The target is bacterial ribosomal RNA large subunit methyltransferase H: MTINVVTIAKPEKDCYTQLCDHFAKMSKRFATVETNDLFSAKVTRAQESGRDAARKMYEELFRPWMGRGFTIALDPAGKEMDSEAFAKLIADKADVTFLIGGAFGHSREFLNRCDKVVSLSTMTMSHKIAKVVLFEQIYRALAINHHHPYHK

The starting design is a 76-residue minibinder: GLKAKKKKYAKLQKIIKKYEKELKGIYKKLKKKGLSKKERAKLKAELEKTEDEADVVYAAASKLSKTIRKIEADAQ

Co-folded model of the target and the binder:
């Protein structure tokens, strides 16, 4: 099983990436969890031009990742789930690809092209905190699916 | 080794910051009133060239970051 976490983000190395890497390492016994941070200077220019331009640029960067297994967009408009439902969502799949947009999120058209749209919370979180939460929830879901004590 | 990779990564981040500052300057010039069609075209060409150069550095930094993070995670 391969899980790709694909994010519109500059290449960075900080405490948030350390936490993400920690959970990715813990997940290794169950699945390969890969992080792929996509960025171009054109993202910055598109974001200065407005929401629609930004979202189109994110979609350009995501294009090679579309159709890479089961695609899950993270978005405030997505379905909220408990840990068991999230574990079921990713169960029995060869490849899963999570898509995390930049500051302006995803267009409705892009969301309709994804297999699922998930919301981590009704609360607003910083981009980096949301990513740490996602990696922890992926590990939790894998532990549930493989009957290992973490969730309980 | 890891120390050399971290030093190279720090150098790449400095280069990225220089490009980001240069790009911000070009964006500011493009927002000015009274640009001729020729001046705007010249600035747009400079912008695209600078963006392409910056993207080479972003790609190198991203690859090196992933390598460093894997080494550090494996050492735990």
């Amino acid at each position: 099983m391969t899980i790709n976490v694909v994010t519109i983000a500059k290449p960075e190395k900080d405490c948030y990436t350390q936490l993400c890497d920690h959970f990715a390492k813990m997940s290794k016994r169950f699945a390969t969890v890969e992080t792929n941070d996509l960025f171009s200077a054109k993202v910055t220019r598109a974001q200065e031009s407005g929401r629609d331009a930004a979202r189109k640029m994110y979609e350009e960067l995501f294009r090679p990742w579309m159709g890479r297994g089961f695609t899950i967009a993270l978005d405030p408009a997505g379905k909220e789930m408990d840990s068991e439902a999230f574990a079921k969502l990713i169960a029995d799949k060869a490849d899963v690809t999570f898509l995390i947009g930049g500051a302006f999120g995803h267009s409705r058209e892009f969301l309709n092209r994804c297999d699922k749209v998930v919301s981590l919370s009704t609360m607003t979180m910083s981009h980096k905190i949301a990513k740490v939460v996602l990696f922890e929830q992926i590990y939790r879901a894998l532990a549930i699916n493989h009957h290992h004590p973490y969730h309980k | 080794g890891l120390k050399a990779k971290k030093k190279k990564y720090a150098k790449l981040q400095k280069i990225i910051k220089k490009y980001e500052k240069e790009l911000k300057g070009i964006y500011k010039k493009l927002k000015k009133k009274g640009l001729s069609k020729k001046e705007r075209a010249k600035l747009k060409a400079e912008l695209e060239k600078t963006e392409d150069e910056a993207d080479v550095v972003y790609a190198a930094a991203s690859k090196l970051s992933k390598t460093i993070r894997k080494i550090e995670a494996d050492a735990q």

Two binder helices face a site comprising the target's K10–K13 loop, helical residues T17, D21, K25 and K28, and a stretch from T35 to E48. All structures and binding outcomes here are computed, not measured. Each variant is built on the running best, initially the starting design, and every substitution is in the binder.

Q: Is the Y58→V variant predicted to bind less well than the running best?

A: Yes, far less well. Y58, in the second helix, rests against target P11, F39 and A41. With valine, no reliable bound arrangement emerges, suggesting that this short side chain cannot fill the nonpolar patch.

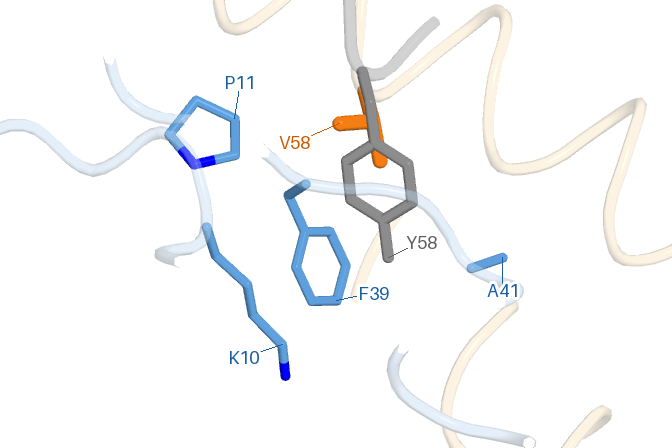
Y58→V near target K10, P11, F39 and A41, with the old side chain gray, the new one orange and target residues blue. Throughout, dashed lines are the polar contacts of just the one model drawn; some don't hold up in repeat predictions, and the text doesn't count them.

Q: Is Y9→W + Y27→R predicted to be better, worse or the same for binding?

A: Better. In the first helix, W9 trades tyrosine's backbone hydrogen bond to target P11 for broader packing across P11, E12 and K13. R27 keeps contact with target R45 and adds a salt bridge to target E48. Either could explain the gain, and both enter the running best.

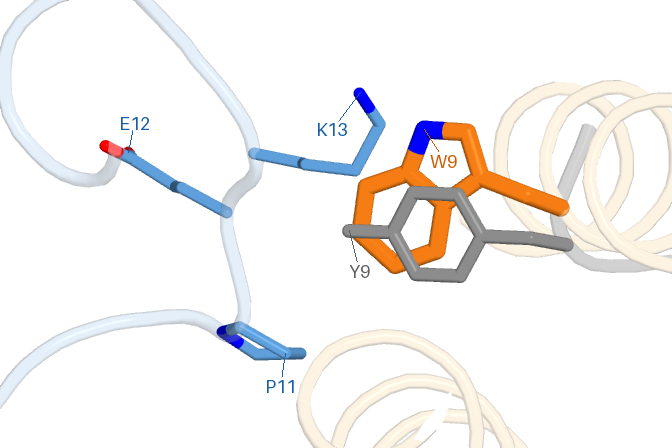
Y9→W beside target P11, E12 and K13.

Q: Evaluate E72→Q + Q76→R: better predicted binder, worse, or equivalent?

A: Worse. Neutral Q72 loses the salt bridge to target K13, while the terminal R76 merely keeps the backbone hydrogen bond to target K25. The lost charge pair is a plausible cause, though binder R27 also loses packing against target E48.

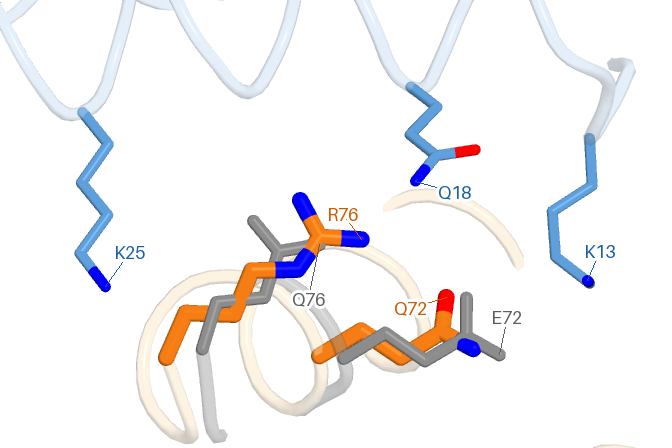
E72→Q + Q76→R with target K13, Q18 and K25.

Q: What is the expected effect of R27→N + R69→E on binding?

A: It is expected to diminish binding greatly. N27 loses the bridge to target E48 and only grazes R45. In the second helix, E69 replaces a bridge to target D21 with a repulsive pairing of acids. Binder E72's bridge to target K13 also disappears, so the damage may have several sources.

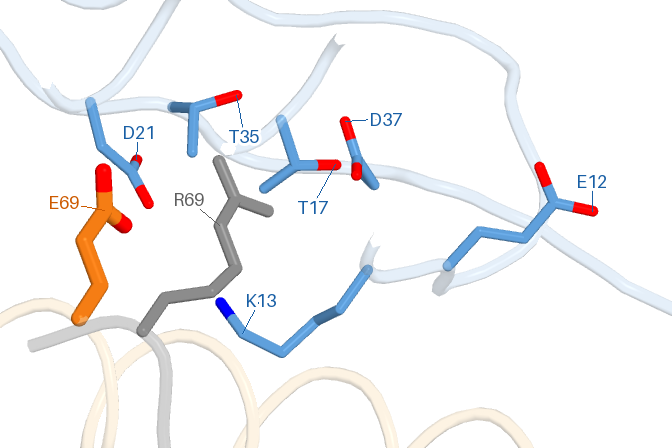
R69→E among target E12, K13, T17, D21, T35 and D37.

Q: How does S65→V alter the modelled interaction?

A: The interaction is enhanced. Serine's hydrogen bond to the backbone of target E12 gives way to valine packing against K13. Lysine has a long hydrocarbon stem, which probably suits a nonpolar neighbor. V65 joins the running best.

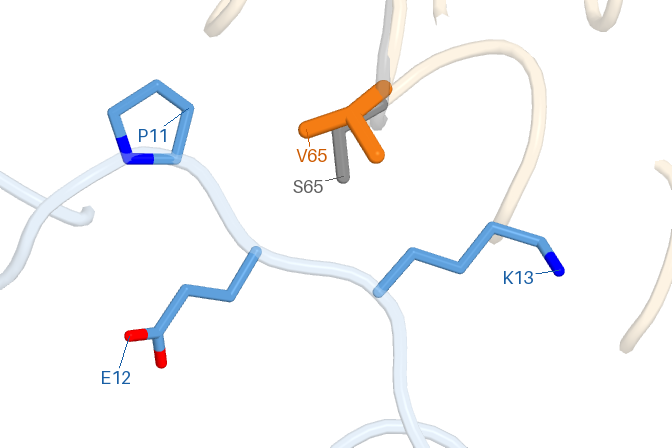
S65→V beside target P11, E12 and K13.

Q: Is the E20→Y + E51→T variant predicted to bind less well than the running best?

A: Yes, less well. E20, in the first helix, loses its salt bridge to target K10. T51, in the second, touches target K42 but gives up A41 and the bridge to R45. Binder D52's bridge to target K42 goes too, suggesting that these basic residues prefer acidic partners.

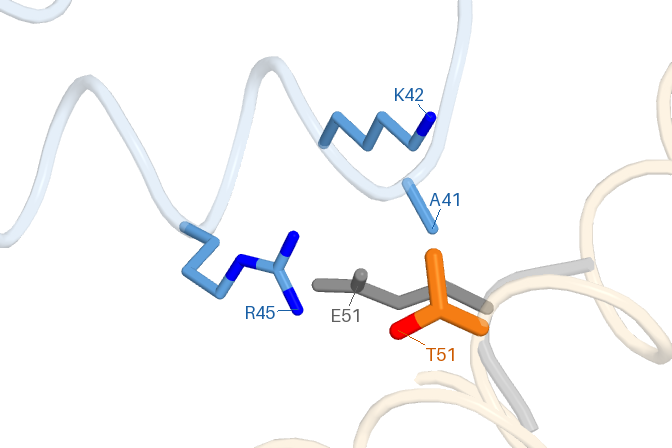
E51→T near target A41, K42 and R45.

Q: Is E20→S + Y58→F predicted to be better, worse or the same?

A: Worse. F58 retains tyrosine's contacts with target P11, F39 and A41, whereas S20 loses the bridge to K10. That points toward position 20, although a cost from removing tyrosine's hydroxyl cannot be excluded.

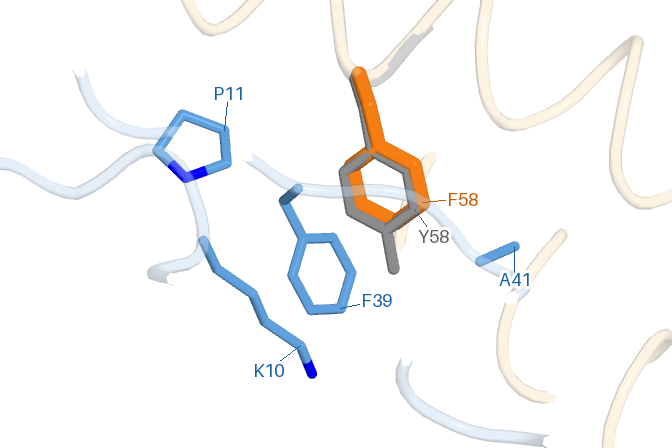
Y58→F with target K10, P11, F39 and A41.

Q: Evaluate W9→R + E48→F: better predicted binder, worse, or equivalent?

A: Far worse. R9 abandons target P11 and E12 and brings positive charge close to K13. Binder F48, in the second helix, leans on target R45, while binder R27 shifts from target R45 and E48 toward A41 and T44. Both the repulsion and the rearrangement could contribute.

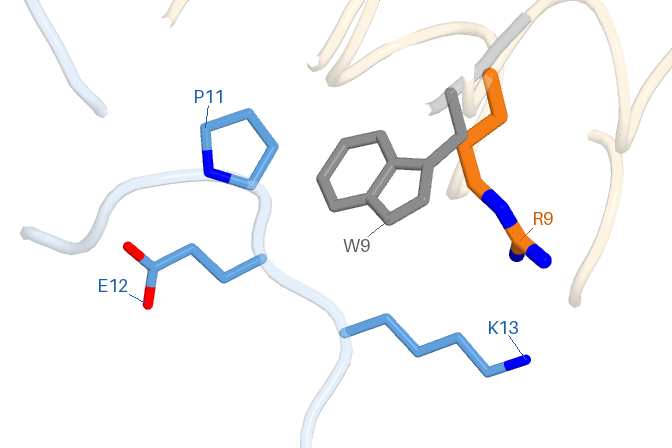
W9→R beside target P11, E12 and K13.

Q: What is the expected effect of W9→F + K42→A?

A: It is expected to have little effect. F9 keeps target P11 but loses E12 and K13, and binder position 42 makes no lasting contact either way. A smaller ring seems adequate, perhaps helped by new contacts elsewhere, including binder R69 with target K13. W9 stays.

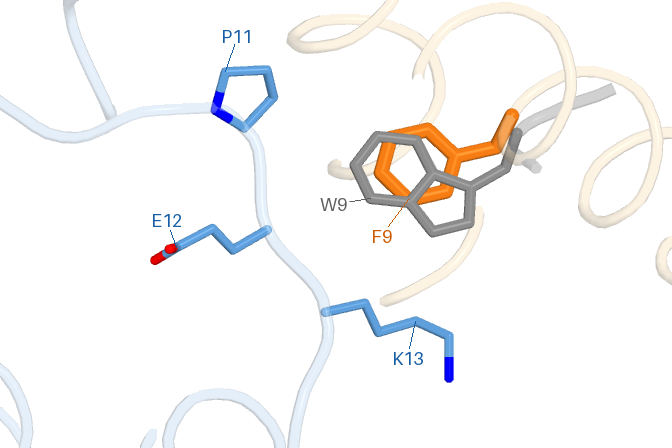
W9→F beside target P11, E12 and K13.

Q: How does S62→V alter the modelled interaction?

A: It leaves it essentially unaltered. S62, in the second helix, only brushes target P11 and D37, while valine settles against P11. The added contact brings no evident benefit, so serine stays.

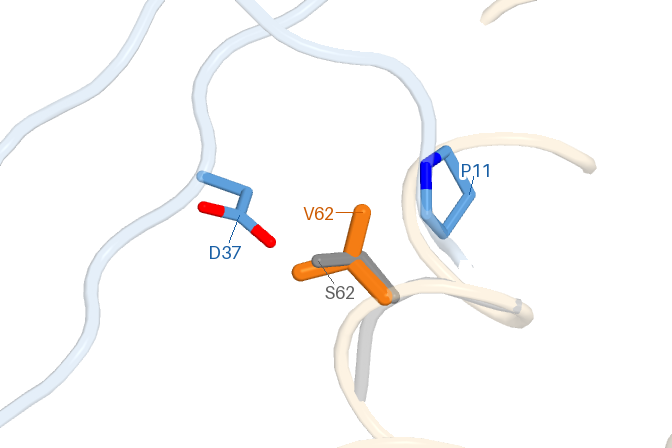
S62→V near target P11 and D37.

Q: Is the Y58→L + E72→K variant predicted to bind less well than the running best?

A: Yes, less well. L58 keeps target P11 and F39 but exchanges A41 for S40, and binder A61 loses P11. K72 turns attraction to target K13 into repulsion. This echoes the earlier loss of E72, though neither variant isolates that position.

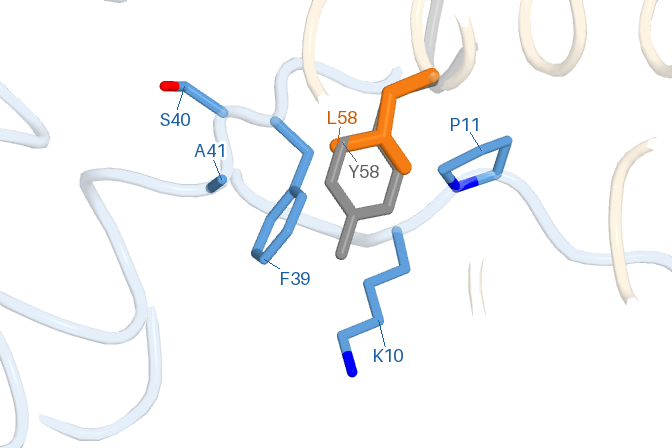
Y58→L with target K10, P11, F39, S40 and A41.

Q: Is L47→F predicted to be better, worse or the same?

A: Worse. Both side chains lie against target R45 from the second helix, so the contacts do not explain the drop.

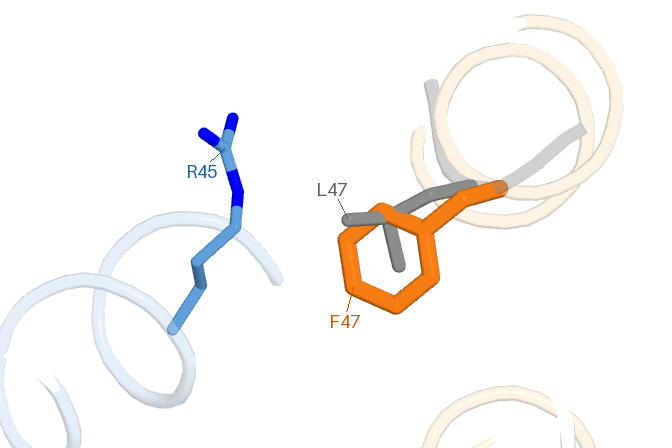
L47→F beside target R45.

Q: Evaluate D55→P: better predicted binder, worse, or equivalent?

A: Far worse. D55 hydrogen-bonds to target S40 and the backbone of A41, and the proline variant has no dependable docked position. Proline cannot make those side-chain bonds and may also distort the second helix.

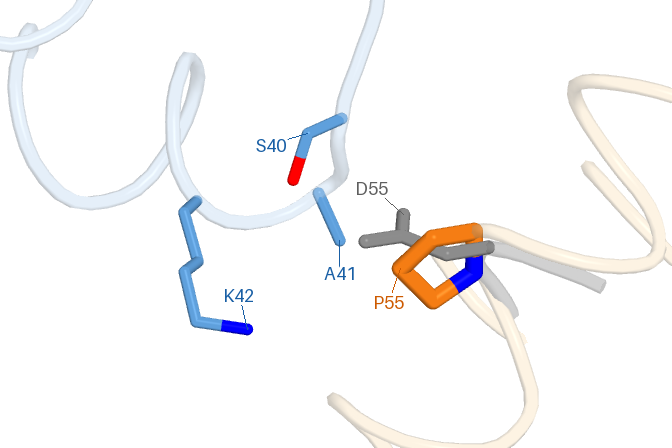
D55→P, laid onto the earlier design's pose, near target S40, A41 and K42.

Q: What is the expected effect of W9→F + E22→K?

A: It is expected to have little effect. F9 again retains only target P11. Position 22, in the first helix, stays clear of the target, which probably explains why reversing its charge is tolerated. Neither substitution is kept.

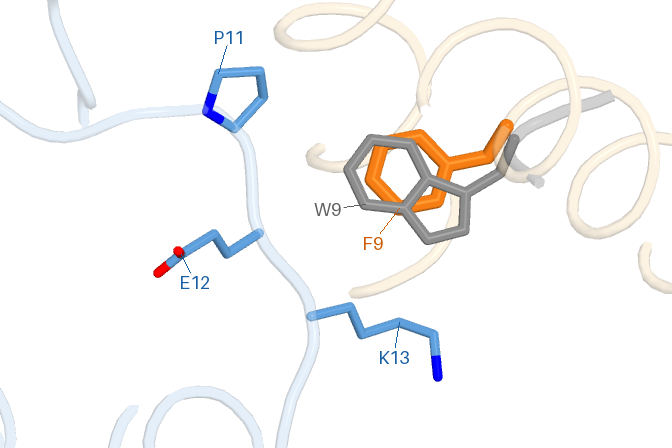
W9→F with target P11, E12 and K13.

Q: How does W9→F + S36→G alter the modelled interaction?

A: It leaves it much the same. Binder position 36, in the loop between helices, does not engage the target. F9 only skims target P11 and E12, while binder R69 and E72 gain packing against K13, possibly compensating. The running best stands.

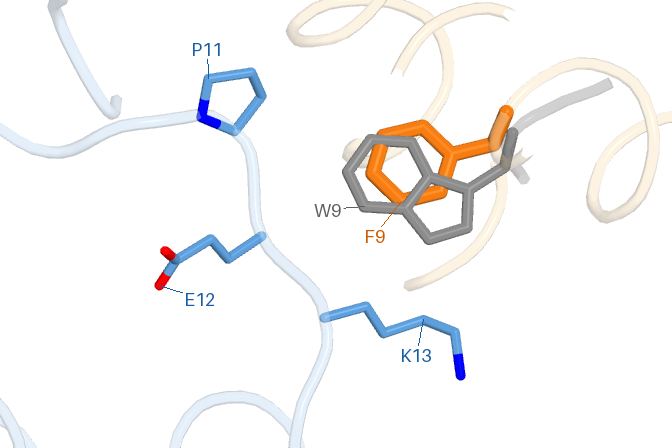
W9→F near target P11, E12 and K13.

Q: Is the D74→E variant predicted to bind less well than the running best?

A: No, about as well. Near the end of the second helix, D74 makes a backbone hydrogen bond to target K25, whereas the longer E74 forms a salt bridge with K28. Exposed charge pairs often add little, which may apply here. D74 stays.

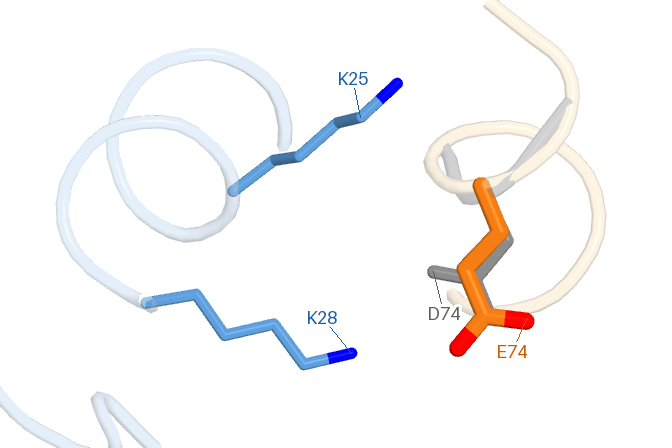
D74→E near target K25 and K28.

The overall best carries Y9→W + Y27→R + S65→V and is predicted to bind far better than the start, with a confidently modelled interface: GLKAKKKKWAKLQKIIKKYEKELKGIRKKLKKKGLSKKERAKLKAELEKTEDEADVVYAAASKLVKTIRKIEADAQ

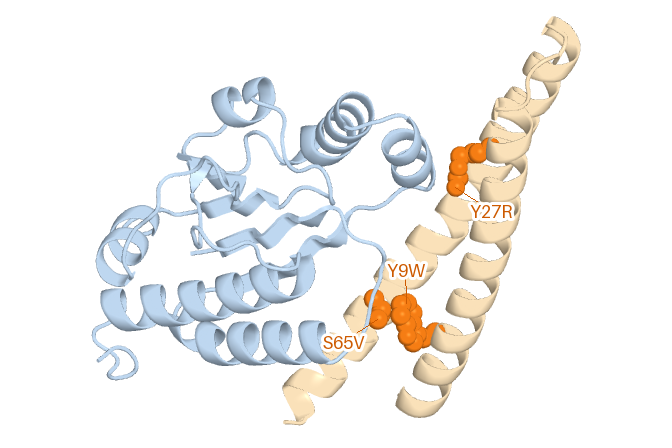
The final complex, with the target pale blue, the binder pale orange and side chains that differ from the start as orange spheres.

The predictions favor nonpolar cover for the target's P11–K13 loop: an aromatic ring at binder position 9, where tryptophan and phenylalanine fare similarly, and valine at 65. They also favor tyrosine at 58 against target P11, F39 and A41, leucine at 47 against target R45, and D55 hydrogen-bonding to target S40 and A41.

Around these, they favor complementary charges, though the evidence comes from combined substitutions. Binder E20, E51 and E72 pair with target K10, R45 and K13, respectively, and binder R27 and R69 with target E48 and D21.

The predictions argue against valine at 58, proline at 55 and phenylalanine at 47 and, less directly, against positive charge facing target K13 or negative charge facing target D21. Extra contacts alone, as with valine at 62, do not guarantee better predicted binding.